# Side-chain swaps in a nanobody against a DUF7674 protein

The target is a DUF7674 domain-containing protein from Alteromonadales. The site addressed here is built from helices and their neighbouring loops, and it mixes aromatic side chains with charged and polar ones.

Target sequence: MSKIVIRRFLKDITQHFPEAVPLMEQHEKWAYTSRFEAFSELTNQAFNSGDIDKAIAYLNYMSDKFESASGIEAEYIDVYYVEHLFFSCTTQGIDLGWSLVPKNLQQLYINFHGLAPNKKL

The binder is a nanobody (VHH) of 117 residues, which starts as: QVQLVESGGGLVQAGGSLRLSCAASGITVSIYTMAWYRQDPGKQRALVARINIKGKASYDDSVKGRFTISRDNAKNTVHLQMNSLKPEDTAVYYCNAKDYQLQVQYWGQGTQVTVSS

Co-folded model of the target and the binder:
């Protein structure tokens, strides 16, 4: 059951955002967690390149999915999308990106990391 | 200087078990997110199992119920107990340590796991 739910989730991501496919396909088809985390990396790339429109689109998609998520979907969003946000981001990418993150995802981030990424020292 | 040294790989028959170990120096495993990745030819490393700084373990669905990640803080080591091994589990397995605050990660050299049918 959980495998089919996540496989459908990954497919939905690629249908909405075909540009995620090259990053996801760097991993084997069985590697659902790594393929899911690749979408977080795509979001981080948008922060670093200053592509505000893409960053907002990715974040709003995941924020909307989180609001209706089942147990395993919510786990994947929390662990394999939100925890990885801003990893390998430049200072400028973090400054741009944090204010774009919807409130529900910001709460997940702070729950795990303890603080916003632009408060690190 | 950070070092992660994997051991415990080898050749095993399908259905068998292996226990991988990752000895860390230069970092304290209890304050890093520790993970095991595997690499297949022509692909990027893929997550197999992760244990975060709060001690919560997460697994790729392909290994849930068969593999267990654990951390031994006293010995500064991380383990992957691999049970019910299948030929599809054949890969090079890497230990990884990630610090999200410092935005750094470290890798071991890898250990080969080969599962014969």
């Amino acid at each position: 059951m959980s495998k089919i739910v996540i496989r459908r989730f990954l497919k939905d991501i690629t249908q909405h955002f075909p540009e995620a496919v090259p990053l996801m396909e760097q991993h084997e088809k069985w590697a659902y967690t790594s393929r899911f985390e690749a979408f977080s990396e795509l979001t981080n790339q948008a922060f670093n390149s200053g592509d505000i429109d893409k960053a907002i689109a990715y974040l709003n998609y995941m924020s909307d999915k989180f609001e209706s998520a089942s147990g395993i979907e919510a786990e994947y969003i929390d662990v394999y999308y939100v925890e990885h946000l801003f990893f390998s981001c430049t200072t400028q990418g973090i400054d741009l990106g944090w204010s774009l993150v919807p409130k529900n995802l910001q709460q997940l981030y702070i729950n795990f990391h303890g603080l916003a990424p632009n408060k690190k020292l | 200087q950070v070092q992660l040294v994997e051991s415990g790989g080898g050749l095993v028959q399908a259905g068998g078990s292996l226990r991988l170990s990752c000895a860390a120096s230069g970092i304290t495993v209890s304050i890093y997110t520790m993970a095991w990745y595997r690499q297949d030819p022509g692909k990027q490393r893929a997550l197999v199992a992760r244990i975060n700084i709060k001690g919560k373990a997460s697994y790729d669905d392909s290994v849930k119920g068969r593999f267990t990640i654990s951390r031994d803080n006293a010995k500064n080591t991380v383990h992957l107990q691999m049970n019910s091994l299948k030929p599809e589990d054949t890969a090079v397995y890497y230990c990884n340590a990630k610090d999200y605050q410092l935005q750094v990660q470290y890798w071991g050299q890898g250990t080969q796991v080969t599962v014969s049918s």

Residues are numbered sequentially along each chain, not by an antibody scheme. All structures are computer models, and every effect on binding is predicted from them rather than measured. Each variant is made from, and compared with, the best design so far, called the template.

## K98Y

Does predicted binding go up, go down or stay flat with K98Y? It goes far down.

The binder's Lys98, in CDR3, rests against the target's Phe87. With tyrosine there, the nanobody cannot be placed reliably, so there are no new contacts to interpret. A rigid ring may not fit where the slender lysine does.

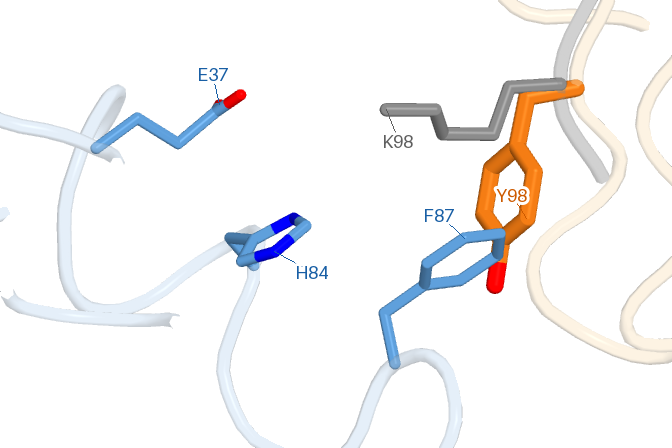
K98Y is laid onto the template's pose, with the old side chain gray, the new one orange and the target's Glu37, His84 and Phe87 blue. These views use one predicted model apiece and draw its polar contacts as dashes; the text follows the consensus of the predictions, so the two can differ.

## Q103Y + Q105L

Would Q103Y + Q105L be expected to bind less well than the template? Yes, far less well.

Both CDR3 glutamines lie against the target's Phe87, and Gln103 also hydrogen-bonds to the target backbone at Ser88 and Cys89. The variant yields no dependable complex, and this result alone cannot say which swap is responsible.

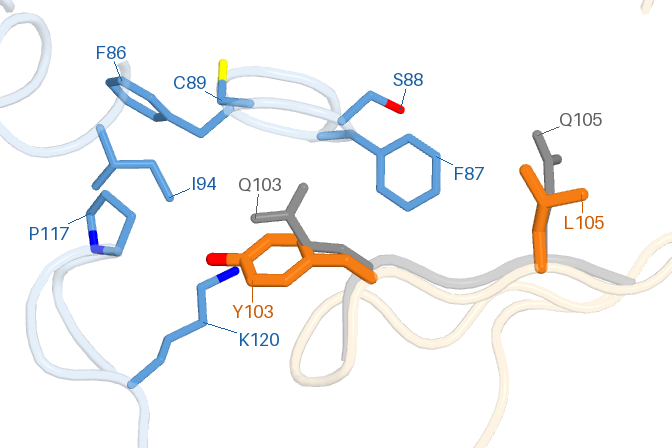
Q103Y + Q105L is overlaid on the template's pose near the target's Phe86, Phe87, Ser88 and Cys89.

## R50M

Should R50M be considered a predicted gain of binding? No, it loses binding in the model.

The binder's Arg50, in CDR2, forms a salt bridge with the target's Glu37. Neutral methionine only grazes the target's Val79, Tyr80 and Glu83, so the missing charge is a likely cause. Elsewhere, binder Gln103 gains a hydrogen bond to the backbone of target Phe86, while binder Ala46 loses contact with target Trp30.

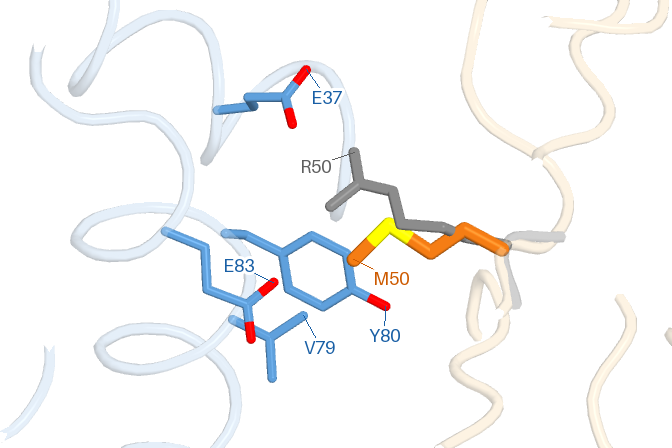
R50M is shown with the target's Glu37, Val79, Tyr80 and Glu83.

## Q103Y

Is Q103Y computed to be a gain-of-affinity swap? Yes, predicted affinity improves, and this variant becomes the template.

The binder gives up glutamine's hydrogen bonds to target Ser88 and Cys89. In return, Tyr103 nestles among the target's Phe86, Phe87, Ile94, Asn118 and Lys120 and hydrogen-bonds to the Asn118 backbone. Tyrosine seems to suit this spot by offering a ring to the nonpolar side chains and a polar tip to the backbone. Binder Lys43 also gains contact with target His27.

Since Q103Y helps alone, Q105L is the likely problem in the earlier pair.

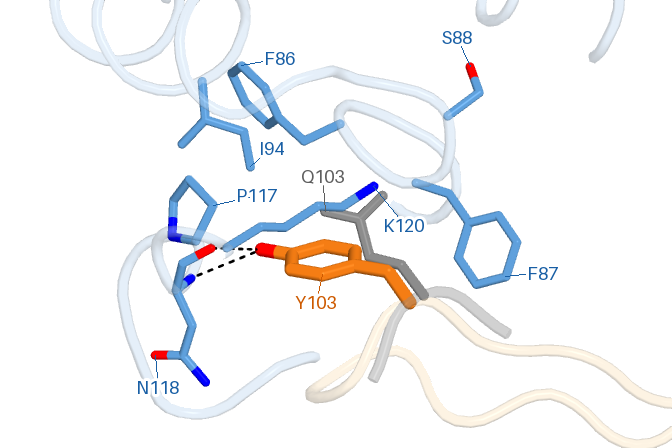
Q103Y is shown among the target's Phe86, Phe87, Ile94, Asn118 and Lys120.

## S58N + Y103P

Would S58N + Y103P make a stronger or a weaker candidate in the model? A much weaker one, it seems.

In the template, binder Ser58 in CDR2 hydrogen-bonds to target Tyr80, and binder Tyr103 covers the patch around target Phe86. The variant's position on the target is uncertain. Proline removes the aromatic ring and constrains the CDR3 backbone, which makes it a plausible cause, though the swaps are not tested separately.

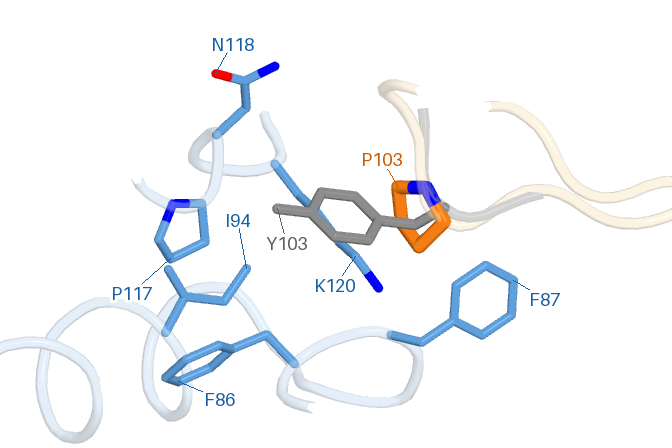
Y103P is laid onto the template's pose beside the target's Phe86, Phe87, Ile94 and Asn118.

## Y103F

Up, down or flat: how does Y103F affect modelled binding? Down.

The binder's Phe103 still meets the target's Phe87 and Ile94, but loses target Phe86, Asn118 and Lys120, along with the backbone hydrogen bond. Binder Lys43 also parts from target His27, and binder Arg50 loses a salt bridge that the template makes with target Glu83. Only a hydroxyl has been removed, which suggests that it anchors the ring.

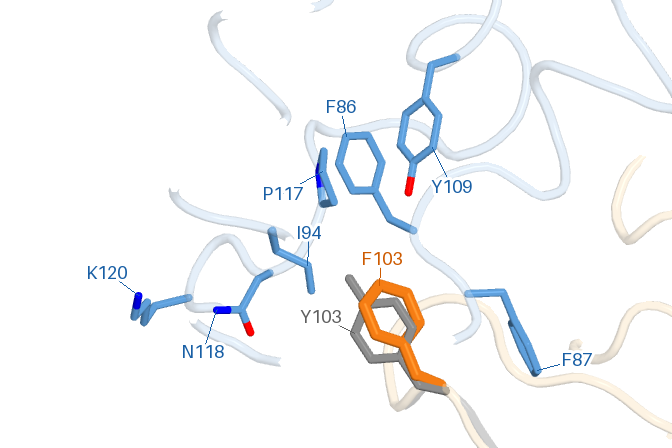
Y103F is shown with the target's Phe86, Phe87, Ile94, Asn118 and Lys120.

## Y100V

Is Y100V predicted to bind less well than the template? Yes, less well.

The binder's Tyr100, in CDR3, sits against a cluster of target rings: Phe87, Phe112 and His113. Valine merely brushes His113, and the hydrogen bond from binder Ser58 to target Tyr80 disappears. Although hydrophobic, valine is probably too short to span the cluster.

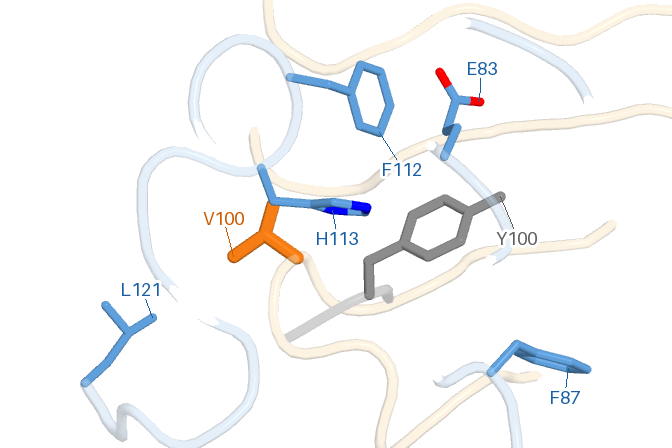
Y100V is shown beside the target's Phe87, Phe112 and His113.

## K98L

Should K98L count as a gain in computed binding? No, it brings a large predicted loss.

Leucine might seem a natural partner for the target's Phe87, which binder Lys98 touches, yet no trustworthy complex emerges. With tyrosine and leucine both faring badly, lysine's charge or flexibility may matter, although its contact with Phe87 does not explain why.

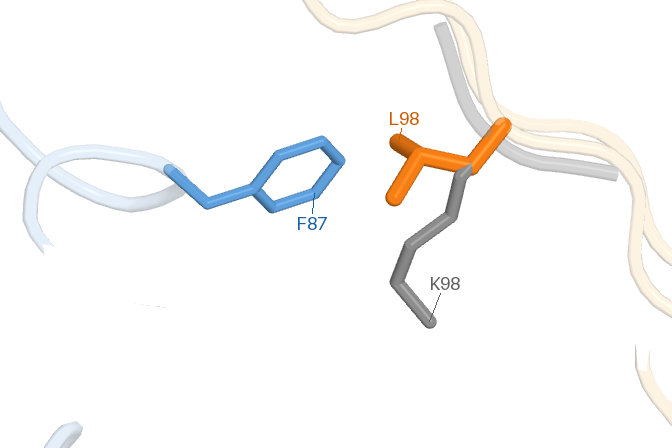
K98L is overlaid on the template's pose next to the target's Phe87.

## R50G

Is R50G a gain-of-affinity swap in the model? No, it reduces predicted affinity.

In this template, the binder's Arg50 forms salt bridges with the target's Glu37 and Glu83. Glycine has no side chain and keeps no consistent contact. As with methionine, the loss probably reflects acidic residues left without a positive partner.

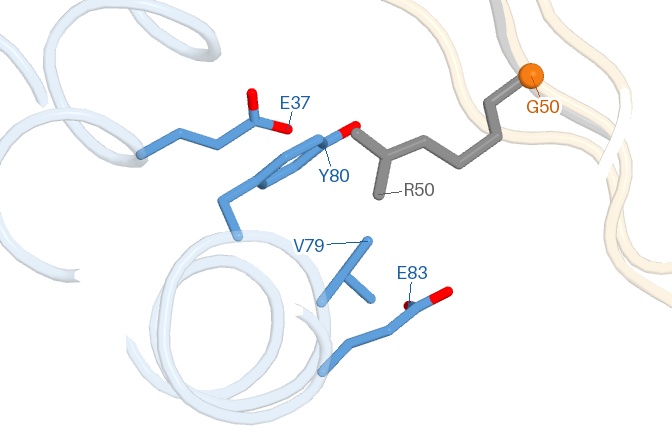
R50G is shown with the target's Glu37, Val79, Tyr80 and Glu83.

## Y103Q + V104F

Would Y103Q + V104F be predicted to make a stronger or a weaker binder? A far weaker one.

Back at binder position 103, glutamine recovers its hydrogen bonds to the target backbone at Ser88 and Cys89 but lacks tyrosine's broad packing. Binder residue 104 only skims target Phe87, whether valine or phenylalanine, and binder Ser58 loses its bond to target Tyr80. Undoing Q103Y presumably costs something, and V104F may add to it.

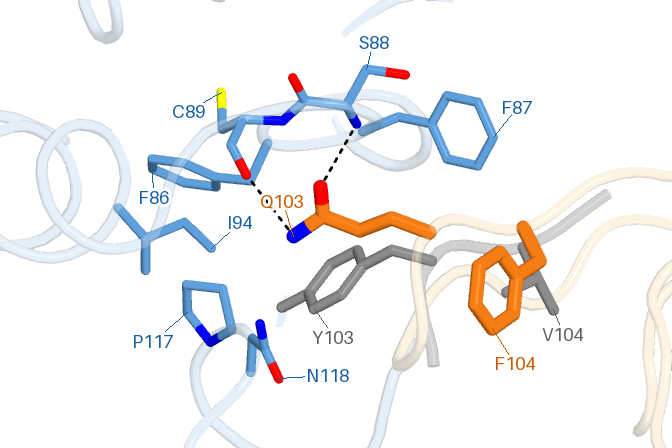
Y103Q + V104F is shown near the target's Phe86, Phe87, Ser88, Cys89 and Asn118.

## T33F

Does T33F send predicted binding up, send it down or leave it flat? Sharply down.

The binder's Thr33, in CDR1, hardly reaches the target's Phe112, whereas phenylalanine presses against it. Meanwhile, binder Asp60 loses its hydrogen bond to the backbone of target Tyr32. These changes do not readily explain so large a drop, but they show that an added contact need not improve a design.

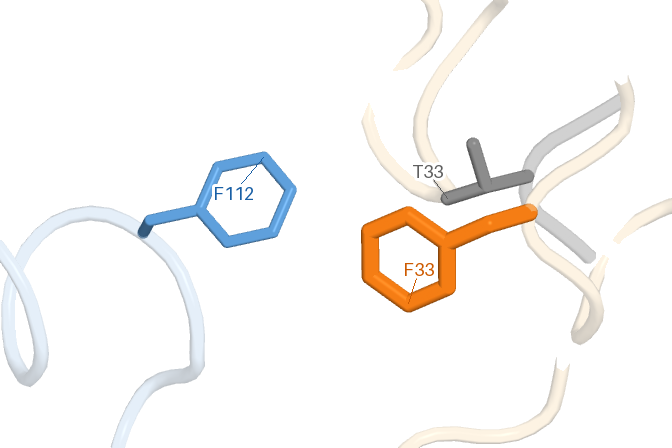
T33F in the binder is shown beside the target's Phe112.

## R50P

Would R50P be expected to bind less well than the template? Yes, by a wide margin.

Proline cannot replace the salt bridges from binder Arg50 to target Glu37 and Glu83, and the model finds no convincing bound arrangement. Methionine and glycine remove the same charge at less cost, so proline may also distort the binder's backbone.

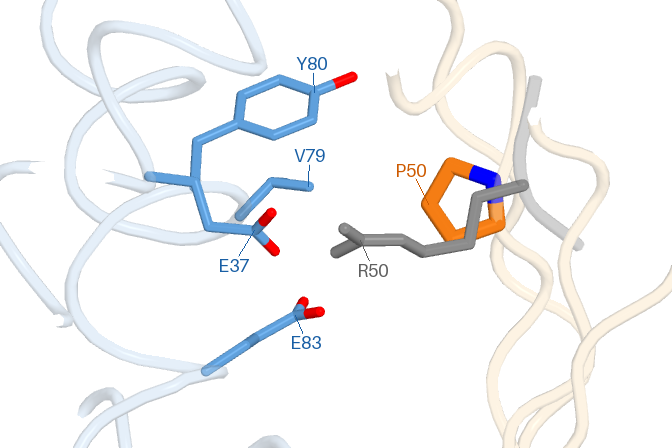
R50P is shown with the target's Glu37, Val79, Tyr80 and Glu83.

## Q101T + Y103M

Should Q101T + Y103M be considered a modelled gain of binding? No, it is predicted to lose binding.

Binder residue 101 is peripheral both before and after the swap. The binder's Met103 keeps contact with target Phe86 and Phe87, but not with Ile94, Asn118 or Lys120, and binder Tyr100 slips away from target Phe112. The smaller footprint at 103 is a reasonable explanation, though neither swap is isolated.

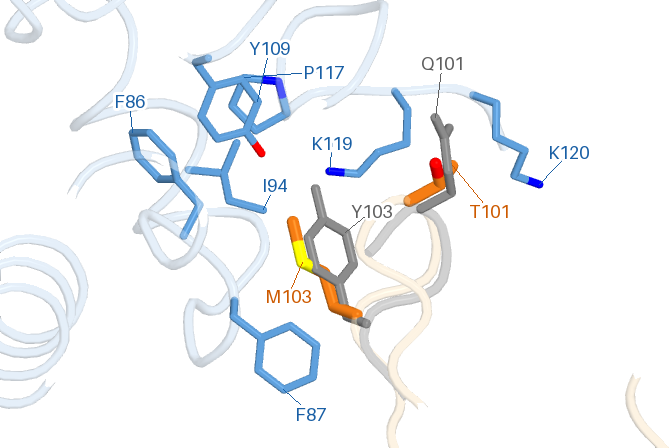
Q101T + Y103M is shown among the target's Phe86, Phe87, Ile94 and Lys120.

## S58W

Is S58W expected to be a gain-of-affinity swap? No, computed affinity falls steeply.

The binder's small Ser58 hydrogen-bonds to the target's Tyr80. Tryptophan replaces that hydroxyl with a bulky double ring, which may crowd the target helix. This remains a guess, because the variant cannot be positioned with any certainty.

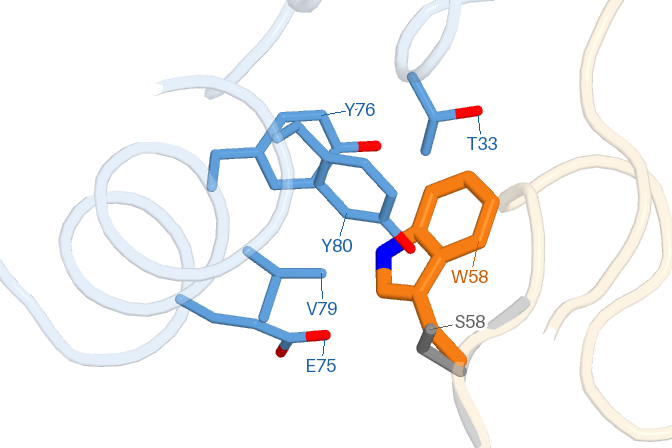
S58W is laid onto the template's pose by the target's Glu75, Tyr76, Val79 and Tyr80.

## Y100K

Would Y100K be a stronger or a weaker candidate in the model? Much weaker, it seems.

The swap removes the binder ring that lies against the target's Phe87, Phe112 and His113, and no reliable complex results. A flexible, charged chain is probably a poor substitute for a flat aromatic face among these rings.

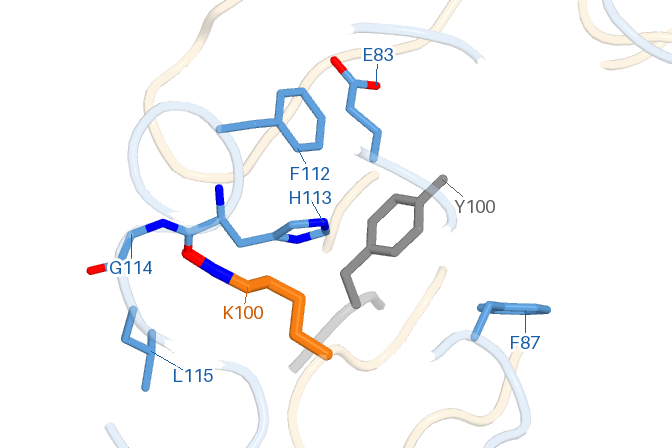
Y100K is shown with the target's Glu83, Phe87, Phe112 and His113.

## Y100F

Up, down or flat: what does Y100F do to predicted binding? It goes up, and Y100F joins Q103Y in the template.

The binder's Phe100 keeps the contacts with target Phe87, Phe112 and His113 and adds target His84. The ring appears to be what counts here, and it may settle more snugly without the hydroxyl. The same swap hurts at binder position 103, where tyrosine makes a hydrogen bond to the target.

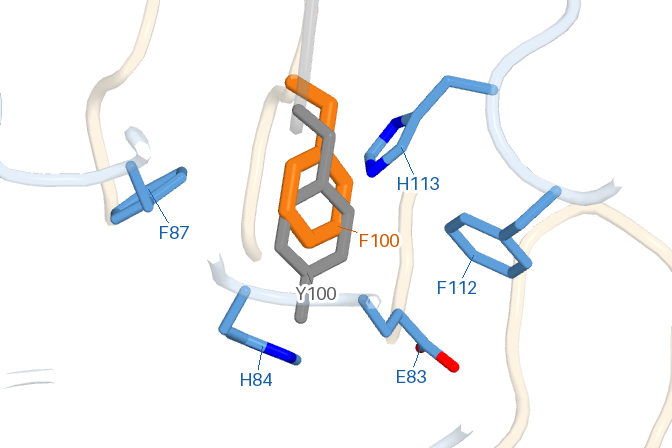
Y100F is shown among the target's His84, Phe87, Phe112 and His113.

## Y59M + Y103L

Is Y59M + Y103L predicted to bind less well than the template? Yes, much less well.

Binder residue 59, in CDR2, makes only glancing contact either way. The binder's Leu103 retains just target Phe87 and has no bond to target Asn118. Binder Ser58, Asp60 and Phe100 also lose their respective links to target Tyr80, Tyr32 and His84. The result fits the other replacements of Tyr103, but Y59M could contribute.

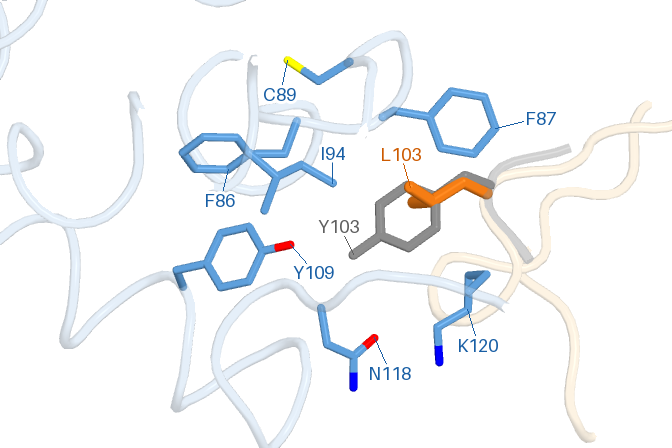
Y103L is shown with the target's Phe86, Phe87, Ile94 and Asn118.

## R50K + S58N

Should R50K + S58N count as a predicted gain of binding? Yes, it gains binding in the model, and both swaps enter the template.

In the preceding template, binder Arg50 pairs with target Glu37 and leans on target His84. Lys50 instead forms a salt bridge with target Glu83 and a hydrogen bond with His84. Binder Asn58 gives up serine's bond to target Tyr80 and lightly brushes target Glu75, Val79 and Tyr80, while binder Phe100 gains contact with Glu83.

The shorter lysine may position the positive charge better, but neither swap can be credited alone. Asparagine is evidently acceptable at 58 in this setting, which adds to the suspicion of proline in S58N + Y103P.

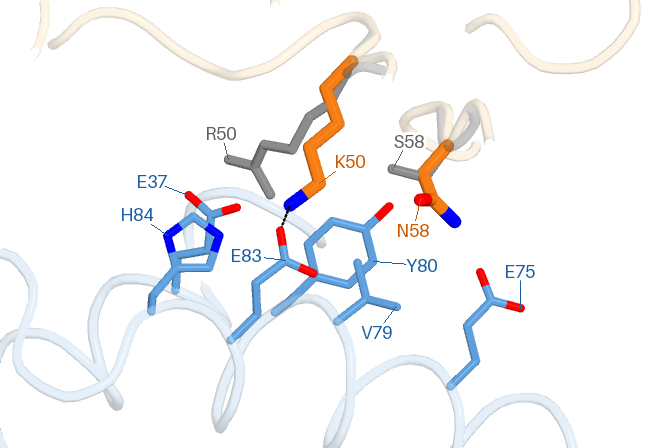
R50K + S58N is shown near the target's Glu37, Glu75, Tyr80, Glu83 and His84.

## N58I + F100H

Does N58I + F100H bring a gain in computed affinity? No, it greatly reduces predicted affinity.

The binder's Asn58 has little contact to lose, whereas its Phe100 lies against the target's Glu83, Phe87, Phe112 and His113. Histidine may be too small and polar for that cluster, or branched isoleucine may fit poorly at 58. Without a dependable structure or separate variants, the cause stays open.

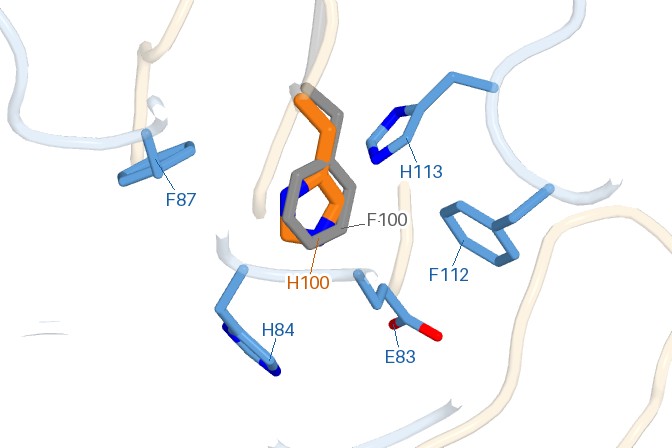
F100H is overlaid on the template's pose among the target's Glu83, Phe87, Phe112 and His113.

## What this target wants from a binder

The best design carries R50K + S58N + Y100F + Q103Y. Its interface is modelled with confidence, and it is predicted to bind far better than the starting nanobody.

Final sequence: QVQLVESGGGLVQAGGSLRLSCAASGITVSIYTMAWYRQDPGKQRALVAKINIKGKANYDDSVKGRFTISRDNAKNTVHLQMNSLKPEDTAVYYCNAKDFQLYVQYWGQGTQVTVSS

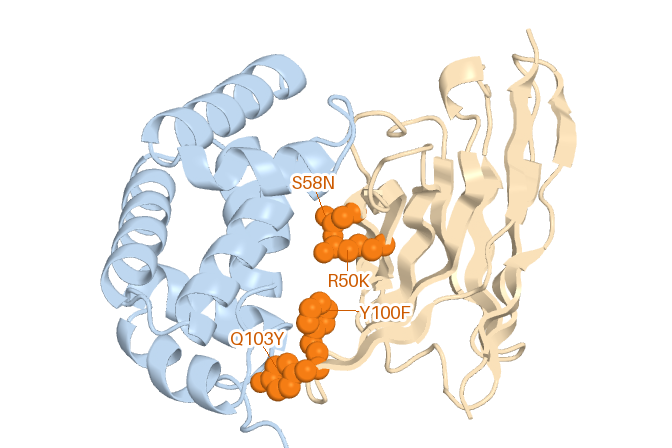
The whole final complex shows the target in pale blue, the binder in pale orange and the side chains changed by R50K + S58N + Y100F + Q103Y as orange spheres.

The predictions favor aromatic CDR3 side chains around the target's Phe87. At binder position 103 they favor tyrosine, which covers target Phe86, Phe87 and Ile94 while bonding to the Asn118 backbone. At binder position 100 they favor phenylalanine, a plain ring against target Phe87, Phe112 and His113. The binder's Lys98 and Gln105 also touch Phe87 and appear best retained.

At binder position 50, the predictions favor a positive charge facing the target's Glu37 and Glu83. The best combination tried is lysine there with asparagine at 58.

The binder's framework carries another part of the modelled interface. Its Arg38, Ala46, Asp60 and Ser62 gather around target Trp30, while its Lys43, Gln44 and Arg45 hydrogen-bond along target Glu25 to His27. These positions are never varied, so their preferences are unknown.

The predictions argue against neutral residues at binder position 50, especially proline, against tyrosine or leucine at 98, and against large aromatics at 33 or 58. They also disfavor short or positively charged side chains at 100, and giving up either the ring or the hydroxyl at 103.